The starting design was a 63-residue minibinder modelled against N-(5'-phosphoribosyl)anthranilate isomerase from Pseudomonadota, an enzyme of tryptophan biosynthesis. All structures, and all judgments of whether a substitution strengthened, weakened or maintained binding, were computed rather than measured.

Target sequence: MRTRVKICGITRRQDADFAVKSGVDAIGLVFYEPSPRAVTMAQAAAITAQLPPFVSVVGLFVDATPEKVLQTLEQVPLSLLQFHGNESAEYCAQFNMPYIKAVRMQTATDLIQAANHFSGASALLLDSYQQGVPGEPDRPLTGP

Starting design: RERPRRVPAGTPGVRPPPAFRPRLDRRARRIVRRLRRYFFPEEDEEEEAASGYGLRIYVEPPQ

The predicted pose of the binder on its target:
Amino acid sequence: MRTRVKICGITRRQDADFAVKSGVDAIGLVFYEPSPRAVTMAQAAAITAQLPPFVSVVGLFVDATPEKVLQTLEQVPLSLLQFHGNESAEYCAQFNMPYIKAVRMQTATDLIQAANHFSGASALLLDSYQQGVPGEPDRPLTGP
Amino acid sequence: RERPRRVPAGTPGVRPPPAFRPRLDRRARRIVRRLRRYFFPEEDEEEEAASGYGLRIYVEPPQ
């Protein structure tokens, strides 16, 4: 299989259309309200309404309630879930959907333990940059 | 299970440290370049800002 490309943080239909025309395999939508790129379920539904069938739609959640994930699945045609919080394997599996679990890579032992613990995941996402203060688009200069 | 050798990340949805990042094929490089030009015009610092919560490009190497 070829390298697949996903872009996460899509907030507008025109940006989704550009990404699709560029040849991405997936777009990601963020349902975590503190994110500057978060979308509502209604916005996500509008963005995805006319996407081609070969483009995957990934929903990103951070420690969401199961009810929020289920409501989103009812309103938005997600094909893949992405969990970026401290979600357990049991939490991730309950939705009967393919999922990606983000894990912080601190040691090689952590990676092996994460792979065993999330054996039901379609993939793991290693994100060592979560340890520092990232240069977010609207980050306060000195604070949280 | 026996103690396996450590293998650099190449798992779907996993992005290895920069030193172990596999070389993108030509198609993926073209797509990434187009996305960076459109979404990150002259703001290379922000491409790592997302922490998974913002605008970010992911690549999944072949299995």
């Amino acid at each position: 299989m070829r390298t697949r490309v996903k872009i996460c943080g899509i907030t507008r239909r025109q940006d989704a259309d550009f990404a699709v025309k560029s040849g991405v395999d997936a777009i990601g939508l963020v349902f975590y309200e503190p994110s500057p790129r978060a979308v509502t379920m209604a916005q996500a539904a509008a963005i995805t309404a006319q996407l081609p069938p070969f483009v995957s739609v990934v929903g990103l959640f951070v420690d969401a309630t199961p009810e929020k994930v289920l409501q989103t699945l009812e309103q938005v045609p997600l094909s893949l879930l992405q969990f970026h919080g401290n979600e357990s394997a049991e939490y991730c599996a309950q939705f009967n959907m393919p999922y990606i679990k983000a894990v912080r890579m601190q040691t090689a032992t952590d990676l092996i333990q994460a792979a065993n613990h999330f054996s039901g995941a379609s993939a793991l996402l290693l994100d060592s940059y979560q340890q520092g203060v990232p240069g977010e688009p609207d980050r306060p200069l000195t604070g949280p | 299970r026996e103690r396996p050798r450590r293998v650099p990340a190449g798992t779907p949805g996993v992005r290895p440290p920069p030193a172990f990042r596999p070389r993108l094929d030509r198609r993926a490089r073209r797509i990434v370049r187009r996305l960076r030009r459109y979404f990150f015009p002259e703001e290379d610092e922000e491409e790592e800002a997302a922490s998974g919560y913002g605008l970010r490009i992911y690549v999944e190497p072949p299995q």

The binder sat on the target through a helix and a strand. Along the helix, Ile31, Leu35, Tyr38 and Phe39 covered a largely hydrophobic target surface that included Val5, Ile7, Phe18, Ala19 and Val24. Near the start of the helix, binder Asp25 and Arg27 hydrogen-bonded to the backbone of target Thr3. In the binder's second strand, Arg56, Tyr58 and Glu60 paired backbone to backbone with target Cys8, Lys6 and Arg4, respectively, while Tyr53 and Leu55 in the preceding binder loop added side-chain packing. Each design below was made from the best one so far, the incumbent, and compared with it.

## Design 1: Gly52Pro

Gly52, in the binder loop leading to the second strand, only grazed target Leu60 and His84. Replacing it with proline gave a predicted gain, and this design became the incumbent. The binder shifted, leaving Pro52 in marginal contact with target His84 and Asp127. With so little direct packing, the benefit may have come from the proline ring restricting a loop that glycine had left flexible.

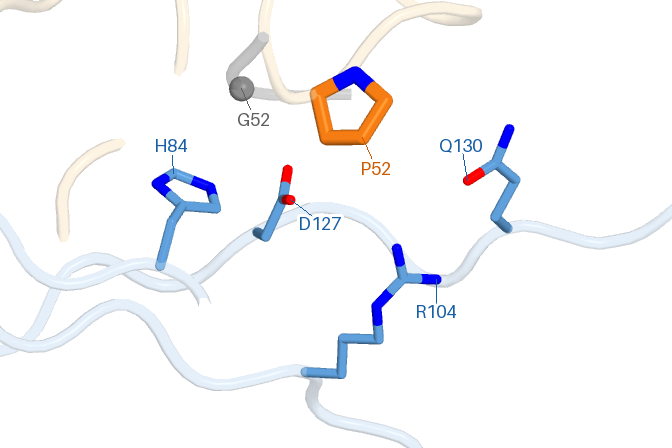
Gly52Pro with target His84, Arg104, Asp127 and Gln130; in the close-ups, the old side chain is gray, the new one orange and the target's residues blue. Throughout, dashed lines are the polar contacts of just the one model drawn; the discussion ignores those that don't recur across predictions.

## Design 2: Tyr53Ile

The neighboring Tyr53 lay against target Tyr32, Val62 and His84 and made a backbone hydrogen bond to target Ser35. Isoleucine left predicted binding about the same and was not kept. In a shifted pose, it preserved those contacts and added packing against target Val30, Ser35 and Leu60. The site appeared to accept a branched aliphatic side chain as readily as an aromatic one.

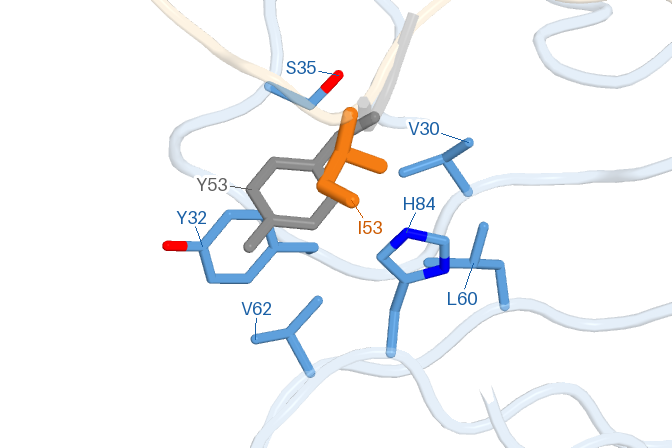
Tyr53Ile among target Val30, Tyr32, Ser35, Leu60, Val62 and His84.

## Design 3: Arg5Val

In the binder's first strand, Arg5 made only glancing contact with target Leu124 and Leu126. A predicted gain followed its replacement by valine, which was carried forward. The valine packed against target Leu111 and Leu126, and the pose shifted. Binder Arg3 now reached target Ala123 and the backbone of Phe118 and Ala121, while binder Tyr58 lost its packing against target Lys6 and Cys8. Valine favors strands and is nonpolar, so it probably suited this leucine-rich surface better than a long, charged side chain.

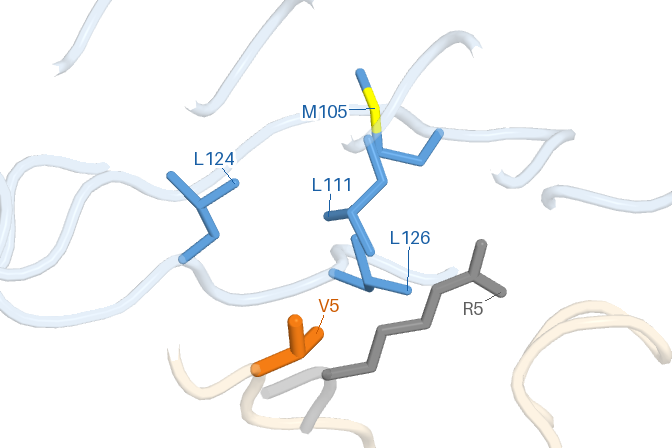
Arg5Val with target Met105, Leu111, Leu124 and Leu126.

## Design 4: Gln63Ile

The binder's C-terminal Gln63, which brushed target Met1, was changed to isoleucine. There was no clear predicted gain or loss, and the incumbent stood. Isoleucine stayed just as loosely associated with that methionine, although binder Tyr58 regained contact with target Cys8. The terminus was probably too peripheral for added hydrophobicity to matter.

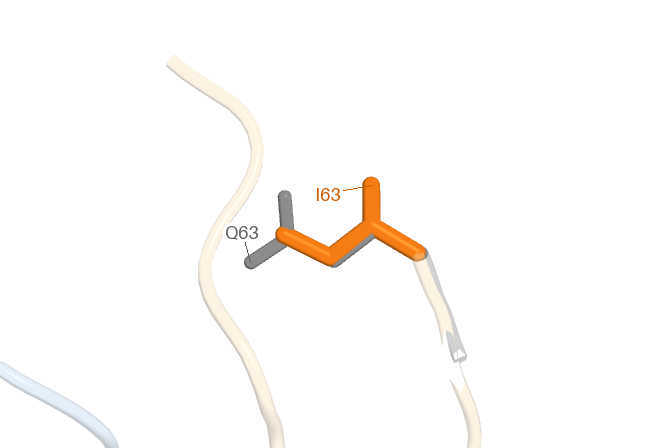
Gln63Ile, with no target residue near enough to be drawn.

## Design 5: Pro52Phe

Phenylalanine replaced Pro52, which in the incumbent lightly touched target His84, Asp127 and Tyr129. The result was a predicted loss, so proline stayed. The aromatic ring found target Pro134 and Pro140, but binder Phe20 lost contact with target Met105. Since proline had outperformed both glycine and phenylalanine, backbone constraint seemed more valuable here than side-chain packing.

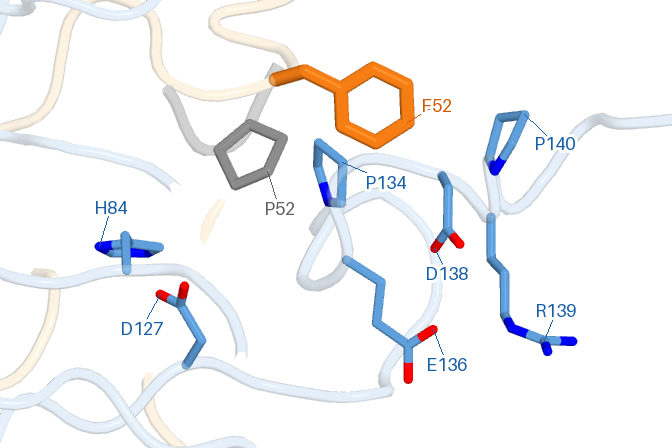
Pro52Phe with target residues including His84, Asp127, Pro134 and Pro140.

## Design 6: Arg3Ala

Arg3, in the binder's N-terminal loop, hydrogen-bonded to the backbone of target Phe118, Ser119 and Ala121 and rested against Ser119 and Ala123. Truncation to alanine left predicted binding essentially unchanged and was not adopted. Alanine held no persistent contact. Elsewhere, binder Pro17 met target Leu126, and binder Phe20 left target Ala108. The arginine's hydrogen bonds apparently contributed little overall, perhaps because they only repaid the cost of ordering and desolvating it.

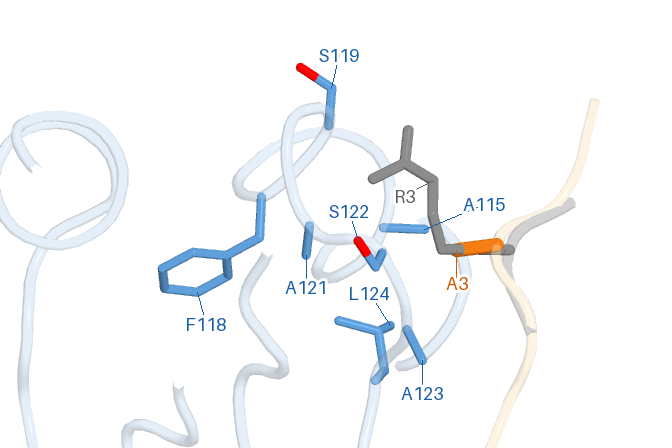
Arg3Ala with target residues including Phe118, Ser119, Ala121 and Ala123.

## Design 7: Arg34Glu

This substitution reversed the charge of a helix residue that leaned on target Ser22. Its predicted effect was neutral, and arginine was retained. The glutamate hydrogen-bonded to the same serine, and binder Arg30 gained a hydrogen bond to that serine's backbone. A small, uncharged polar partner presumably had little preference between the two charges.

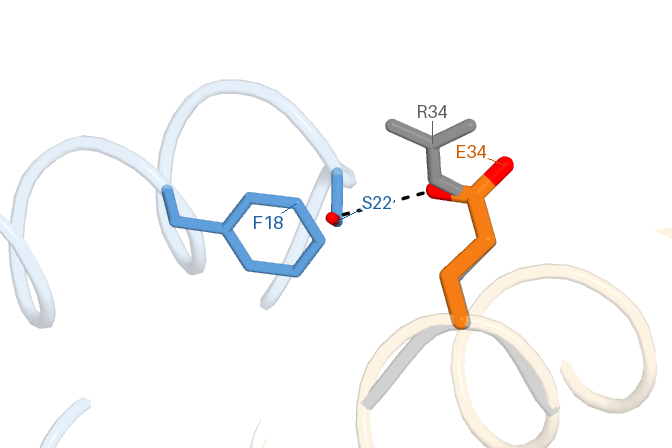
Arg34Glu beside target Phe18 and Ser22.

## Design 8: Pro17Ile

Pro17, a binder loop residue resting on target Leu141, was changed to isoleucine. Predicted binding stayed level, leaving the incumbent in place. Isoleucine found no lasting partner, binder Arg3 lost its contacts with target Ala121 and Ala123, and binder Phe20 left target Met105. Meanwhile, binder Arg56 formed a salt bridge with target Asp127. These changes may have offset one another, or each may have mattered little.

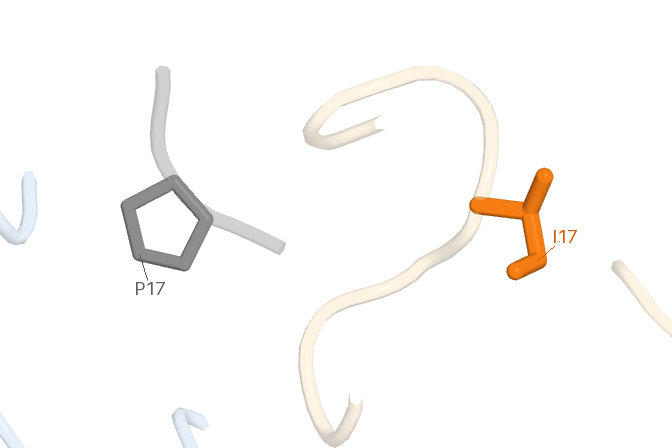
Pro17Ile, with the old binder overlaid on the new pose and no target residue close enough to be drawn.

## Design 9: Arg3Val

Valine replaced Arg3, removing the side chain that hydrogen-bonded to the target backbone at Phe118, Ser119 and Ala121. Neither a gain nor a loss was predicted, and the design was set aside. Valine packed against target Ala115, Ala123 and Leu124, while binder Phe20 lost target Ala108. Nonpolar packing thus appeared to be an acceptable alternative to the polar contacts, with no evident advantage.

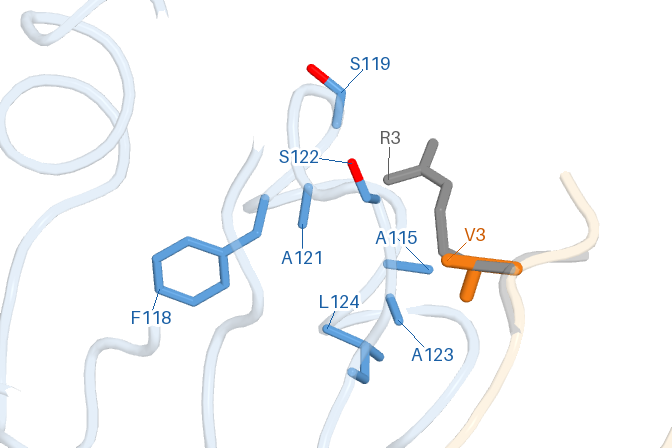
Arg3Val with target residues including Ala115, Phe118, Ala123 and Leu124.

## Design 10: Arg3Phe/Pro4Met

Two adjacent binder residues were changed: Arg3, with its bonds to the target loop around Ser119, and Pro4, whose backbone paired with target Leu124. The pair was neutral for predicted binding and was not carried forward. Phenylalanine lay against target Leu111 and Ala115, and methionine kept the backbone bond while touching target Ala123. Binder Tyr58 regained target Cys8, and binder Arg6 no longer sat near the like charge of target Lys6. These seemingly favorable changes did not explain the flat outcome.

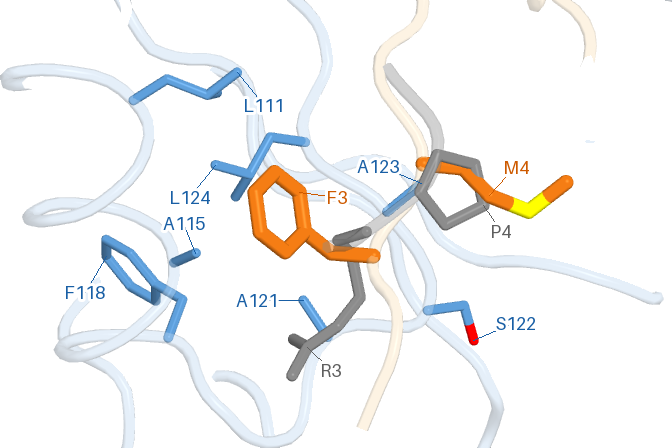
Arg3Phe/Pro4Met with target residues including Leu111, Ala115, Ala123 and Leu124.

## Design 11: Arg56Val

Valine was placed in the second strand at Arg56, whose backbone paired with target Cys8. The predicted loss was large, and the incumbent stood. In the shifted pose, Val56 paired with target Lys6 and packed against Lys6 and Leu125, while binder Tyr58 paired with target Arg4. The strand had therefore slipped by two residues. Binder Pro4 also lost its backbone bond to target Leu124. Although valine generally suits strands, here it may have encouraged a register that fitted the rest of the interface poorly.

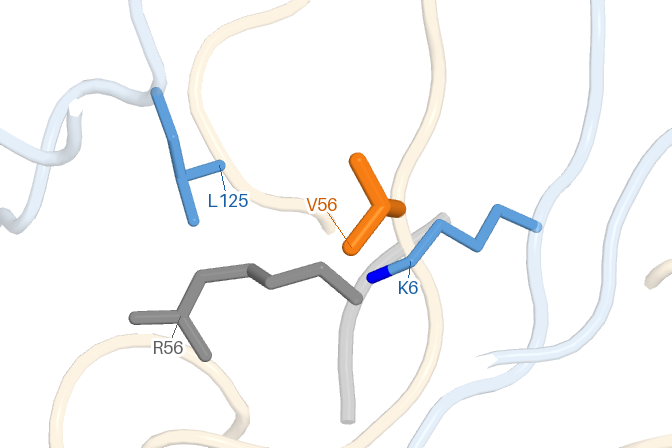
Arg56Val near target Lys6 and Leu125, with the old binder overlaid on the new pose.

## Design 12: Pro4Arg/Val14Ile

Of these two binder loop residues, Pro4 made a backbone bond to target Leu124, and Val14 skimmed target Ser128. Substituting both made no appreciable difference to predicted binding, so neither change was kept. The new arginine preserved the backbone bond and touched target Ala123, while isoleucine only grazed target Ser128 and Gln131. Binder Phe20 lost target Met105. Position 4 seemed to act mainly through its backbone, which paired the same way with proline, methionine or arginine.

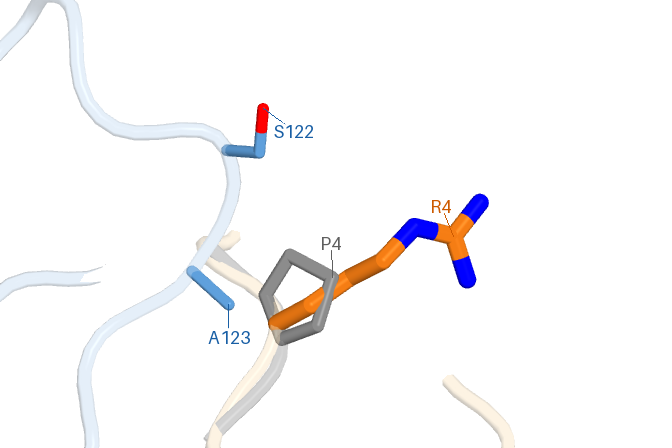
Pro4Arg beside target Ser122 and Ala123.

## Design 13: Asp25Trp

Binder Asp25, just ahead of the helix, hydrogen-bonded to the backbone of target Thr3. Tryptophan in its place caused a large predicted loss and was rejected. The indole packed against the threonine without making that bond, and the pose shifted. Binder Leu24 gained a backbone bond to target Thr3, and binder Leu35 and Ile57 contacted target Ile7, but binder Arg3 lost its bonds to target Phe118 and Ser119. The short polar side chain may have helped seat the helix in a way that a bulky ring could not.

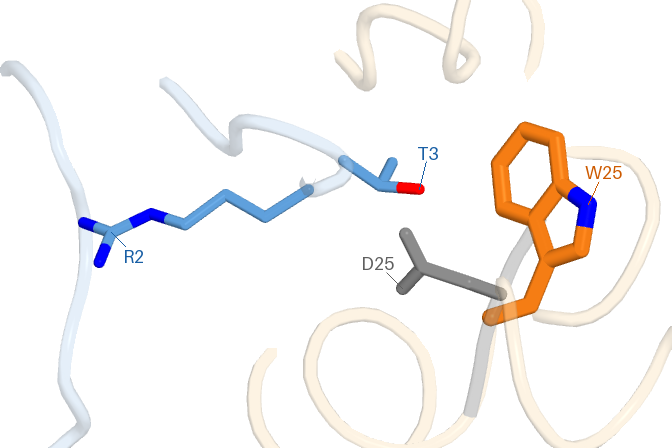
Asp25Trp beside target Arg2 and Thr3.

## Design 14: Tyr38Phe

On the binder helix, Tyr38 packed against target Asp15 and Phe18 and hydrogen-bonded to the aspartate. Predicted binding held steady when phenylalanine replaced it, and the incumbent kept tyrosine. The hydrogen bond disappeared with the hydroxyl while both packing contacts survived, suggesting that the ring supplied most of this residue's contribution.

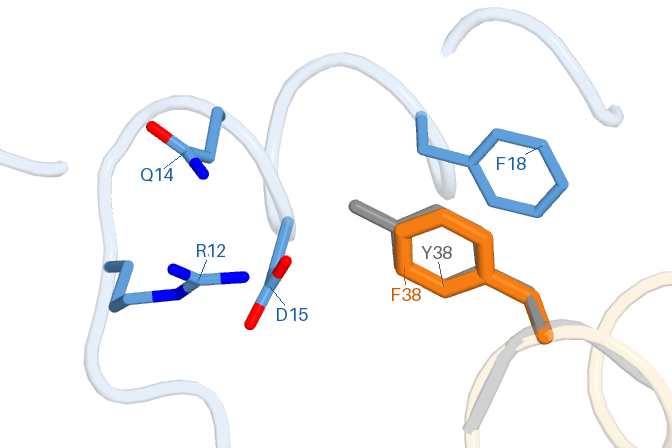
Tyr38Phe with target Arg12, Gln14, Asp15 and Phe18.

## Design 15: Arg3Ile/Tyr58Glu

This design altered both Arg3, still bonded to the target backbone around Ser119, and Tyr58, which paired with the backbone of target Lys6 and touched target Leu125. Together the substitutions produced a predicted gain and a new incumbent. Ile3 packed against target Ala115, Ala121, Ala123 and Leu124. Glu58 kept the tyrosine's contacts and added packing and a salt bridge with target Lys6. Binder Arg56 also formed a salt bridge with target Asp127, and binder Pro17 met target Leu126.

Charge pairing at position 58 and nonpolar fit at position 3 were both plausible causes. The neutral results of earlier position 3 variants pointed toward the glutamate, but neither substitution was tested alone.

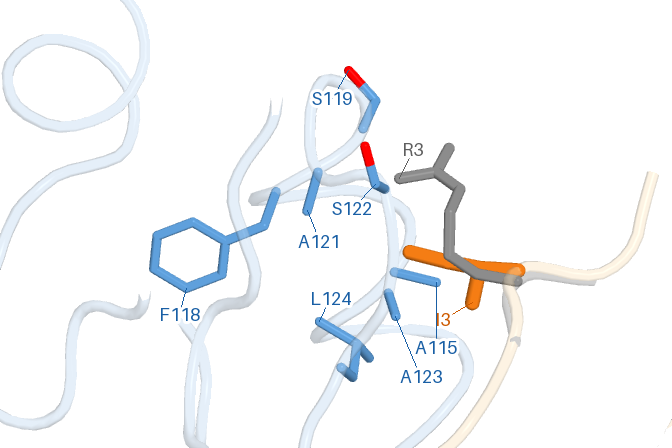
Arg3Ile with target residues including Ala115, Ala121, Ala123 and Leu124.

## Design 16: Arg6Val

Arg6, in the binder's first strand, lay across target Ile100 and Leu125 and paired with the backbone of target Leu124 and Leu126. Valine brought a predicted loss and was discarded. It retained only the Leu125 contact, and binder Pro17 parted from target Leu126. The same exchange had helped at position 5, but here the arginine was already well engaged, and its long side chain probably helped hold the strand in its pairing.

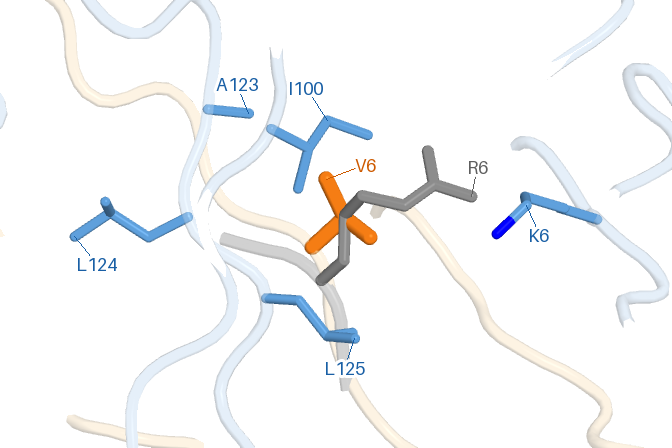
Arg6Val with target Lys6, Ile100, Ala123, Leu124 and Leu125.

## Design 17: Leu55Ala/Arg56Leu

Binder Leu55 nestled against target Ile7, Gly9 and Arg37, while its neighbor Arg56 paired with target Cys8 and formed the salt bridge to target Asp127. Changing both led to a large predicted loss, and the incumbent was retained. Alanine had no stable contact, and Leu56 merely brushed target Lys6. Binder Val5 lost target Leu111, though binder Leu35 gained target Ile7. The start of the second strand appeared to have lost its anchor, but the effects of the two substitutions could not be separated.

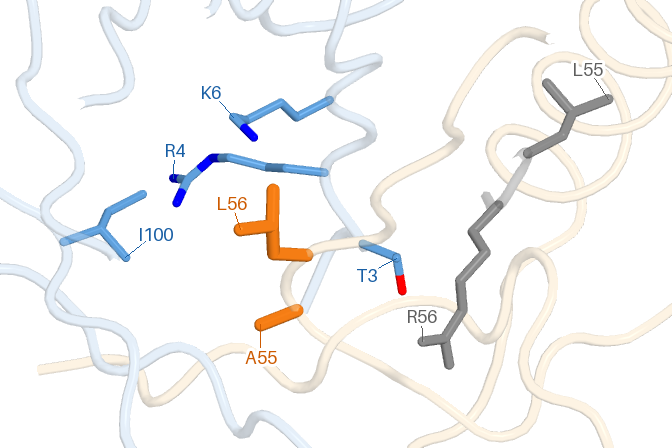
Leu55Ala/Arg56Leu with target Thr3, Arg4, Lys6 and Ile100, the old binder overlaid on the new pose.

## Design 18: Ile3Trp

Tryptophan replaced Ile3, which sat among target Ala115, Ala121, Ala123 and Leu124. The design showed a predicted loss, so isoleucine stayed. Of those partners, the tryptophan reached only Ala115. The position had tolerated varied side chains, including phenylalanine in a double substitution, but the larger indole probably fitted this alanine-rich patch less well than isoleucine.

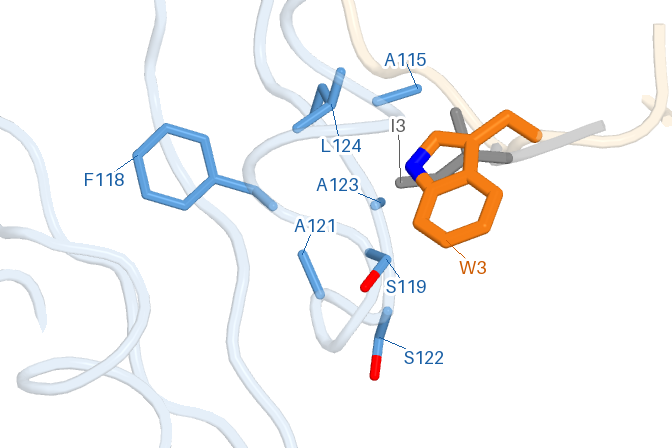
Ile3Trp with target residues including Ala115, Ala121, Ala123 and Leu124.

## Design 19: Tyr38Arg

Arginine was introduced at Tyr38, whose side chain covered target Asp15 and Phe18 and hydrogen-bonded to the former. A predicted loss resulted, and tyrosine was kept. The arginine formed a salt bridge with target Asp15 and still touched Phe18, but came close to the positive charge of target Arg12. Binder Phe39 gained target Phe18, while binder Pro17 and Arg56 lost target Leu126 and Asp127, respectively. Given that phenylalanine had been tolerated, removal of the ring, charge repulsion or both likely outweighed the new salt bridge.

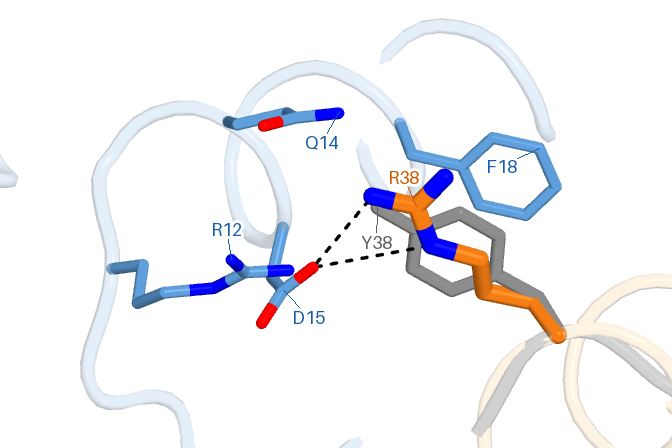
Tyr38Arg with target Arg12, Gln14, Asp15 and Phe18.

## The best design and what the predictions favored

The best design overall was design 15, which carried Arg3Ile/Arg5Val/Gly52Pro/Tyr58Glu. It showed a large predicted gain over the starting design, and its interface was modelled with confidence.

Final design: REIPVRVPAGTPGVRPPPAFRPRLDRRARRIVRRLRRYFFPEEDEEEEAASPYGLRIEVEPPQ

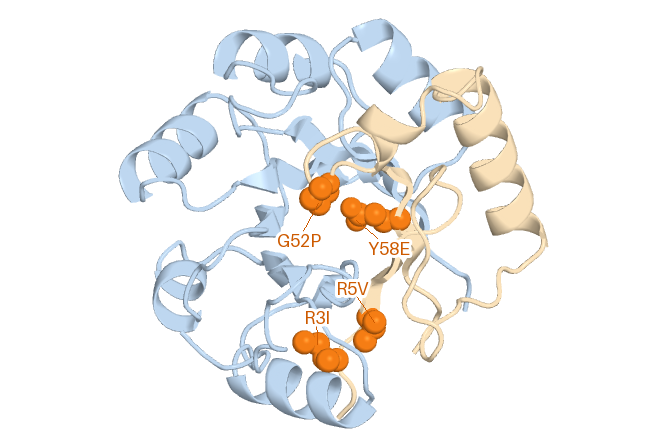
The final complex, with the target in pale blue, the binder in pale orange and the side chains that differ from the start as orange spheres.

The predictions favored a binder that paired two strands with the target backbone and laid a helix over its hydrophobic surface. In and around the first strand, this meant valine at position 5 against target Leu111 and Leu126, the long arginine at 6 across target Ile100 and Leu125, and isoleucine over tryptophan at 3. Around the second strand, it meant proline at 52, a hydrophobic residue at 53, and Leu55 and Arg56 kept together. Glutamate at 58 complemented target Lys6, although its predicted gain was seen only alongside Ile3. The helix packed through Ile31, Leu35 and Phe39, which were never varied, and fared best with aspartate just ahead of it at 25 and an aromatic ring at 38.

The predictions disfavored tryptophan at binder positions 3 and 25, phenylalanine in place of proline at 52, valine at 6 and arginine at 38, near target Arg12. The largest predicted losses came from Asp25Trp and from both designs with an aliphatic residue at 56, where the strand lost its pairing with target Cys8. Substitutions tried at binder positions 4, 14, 17, 34 and 63 made little difference, and extra contacts alone did not reliably bring a predicted gain.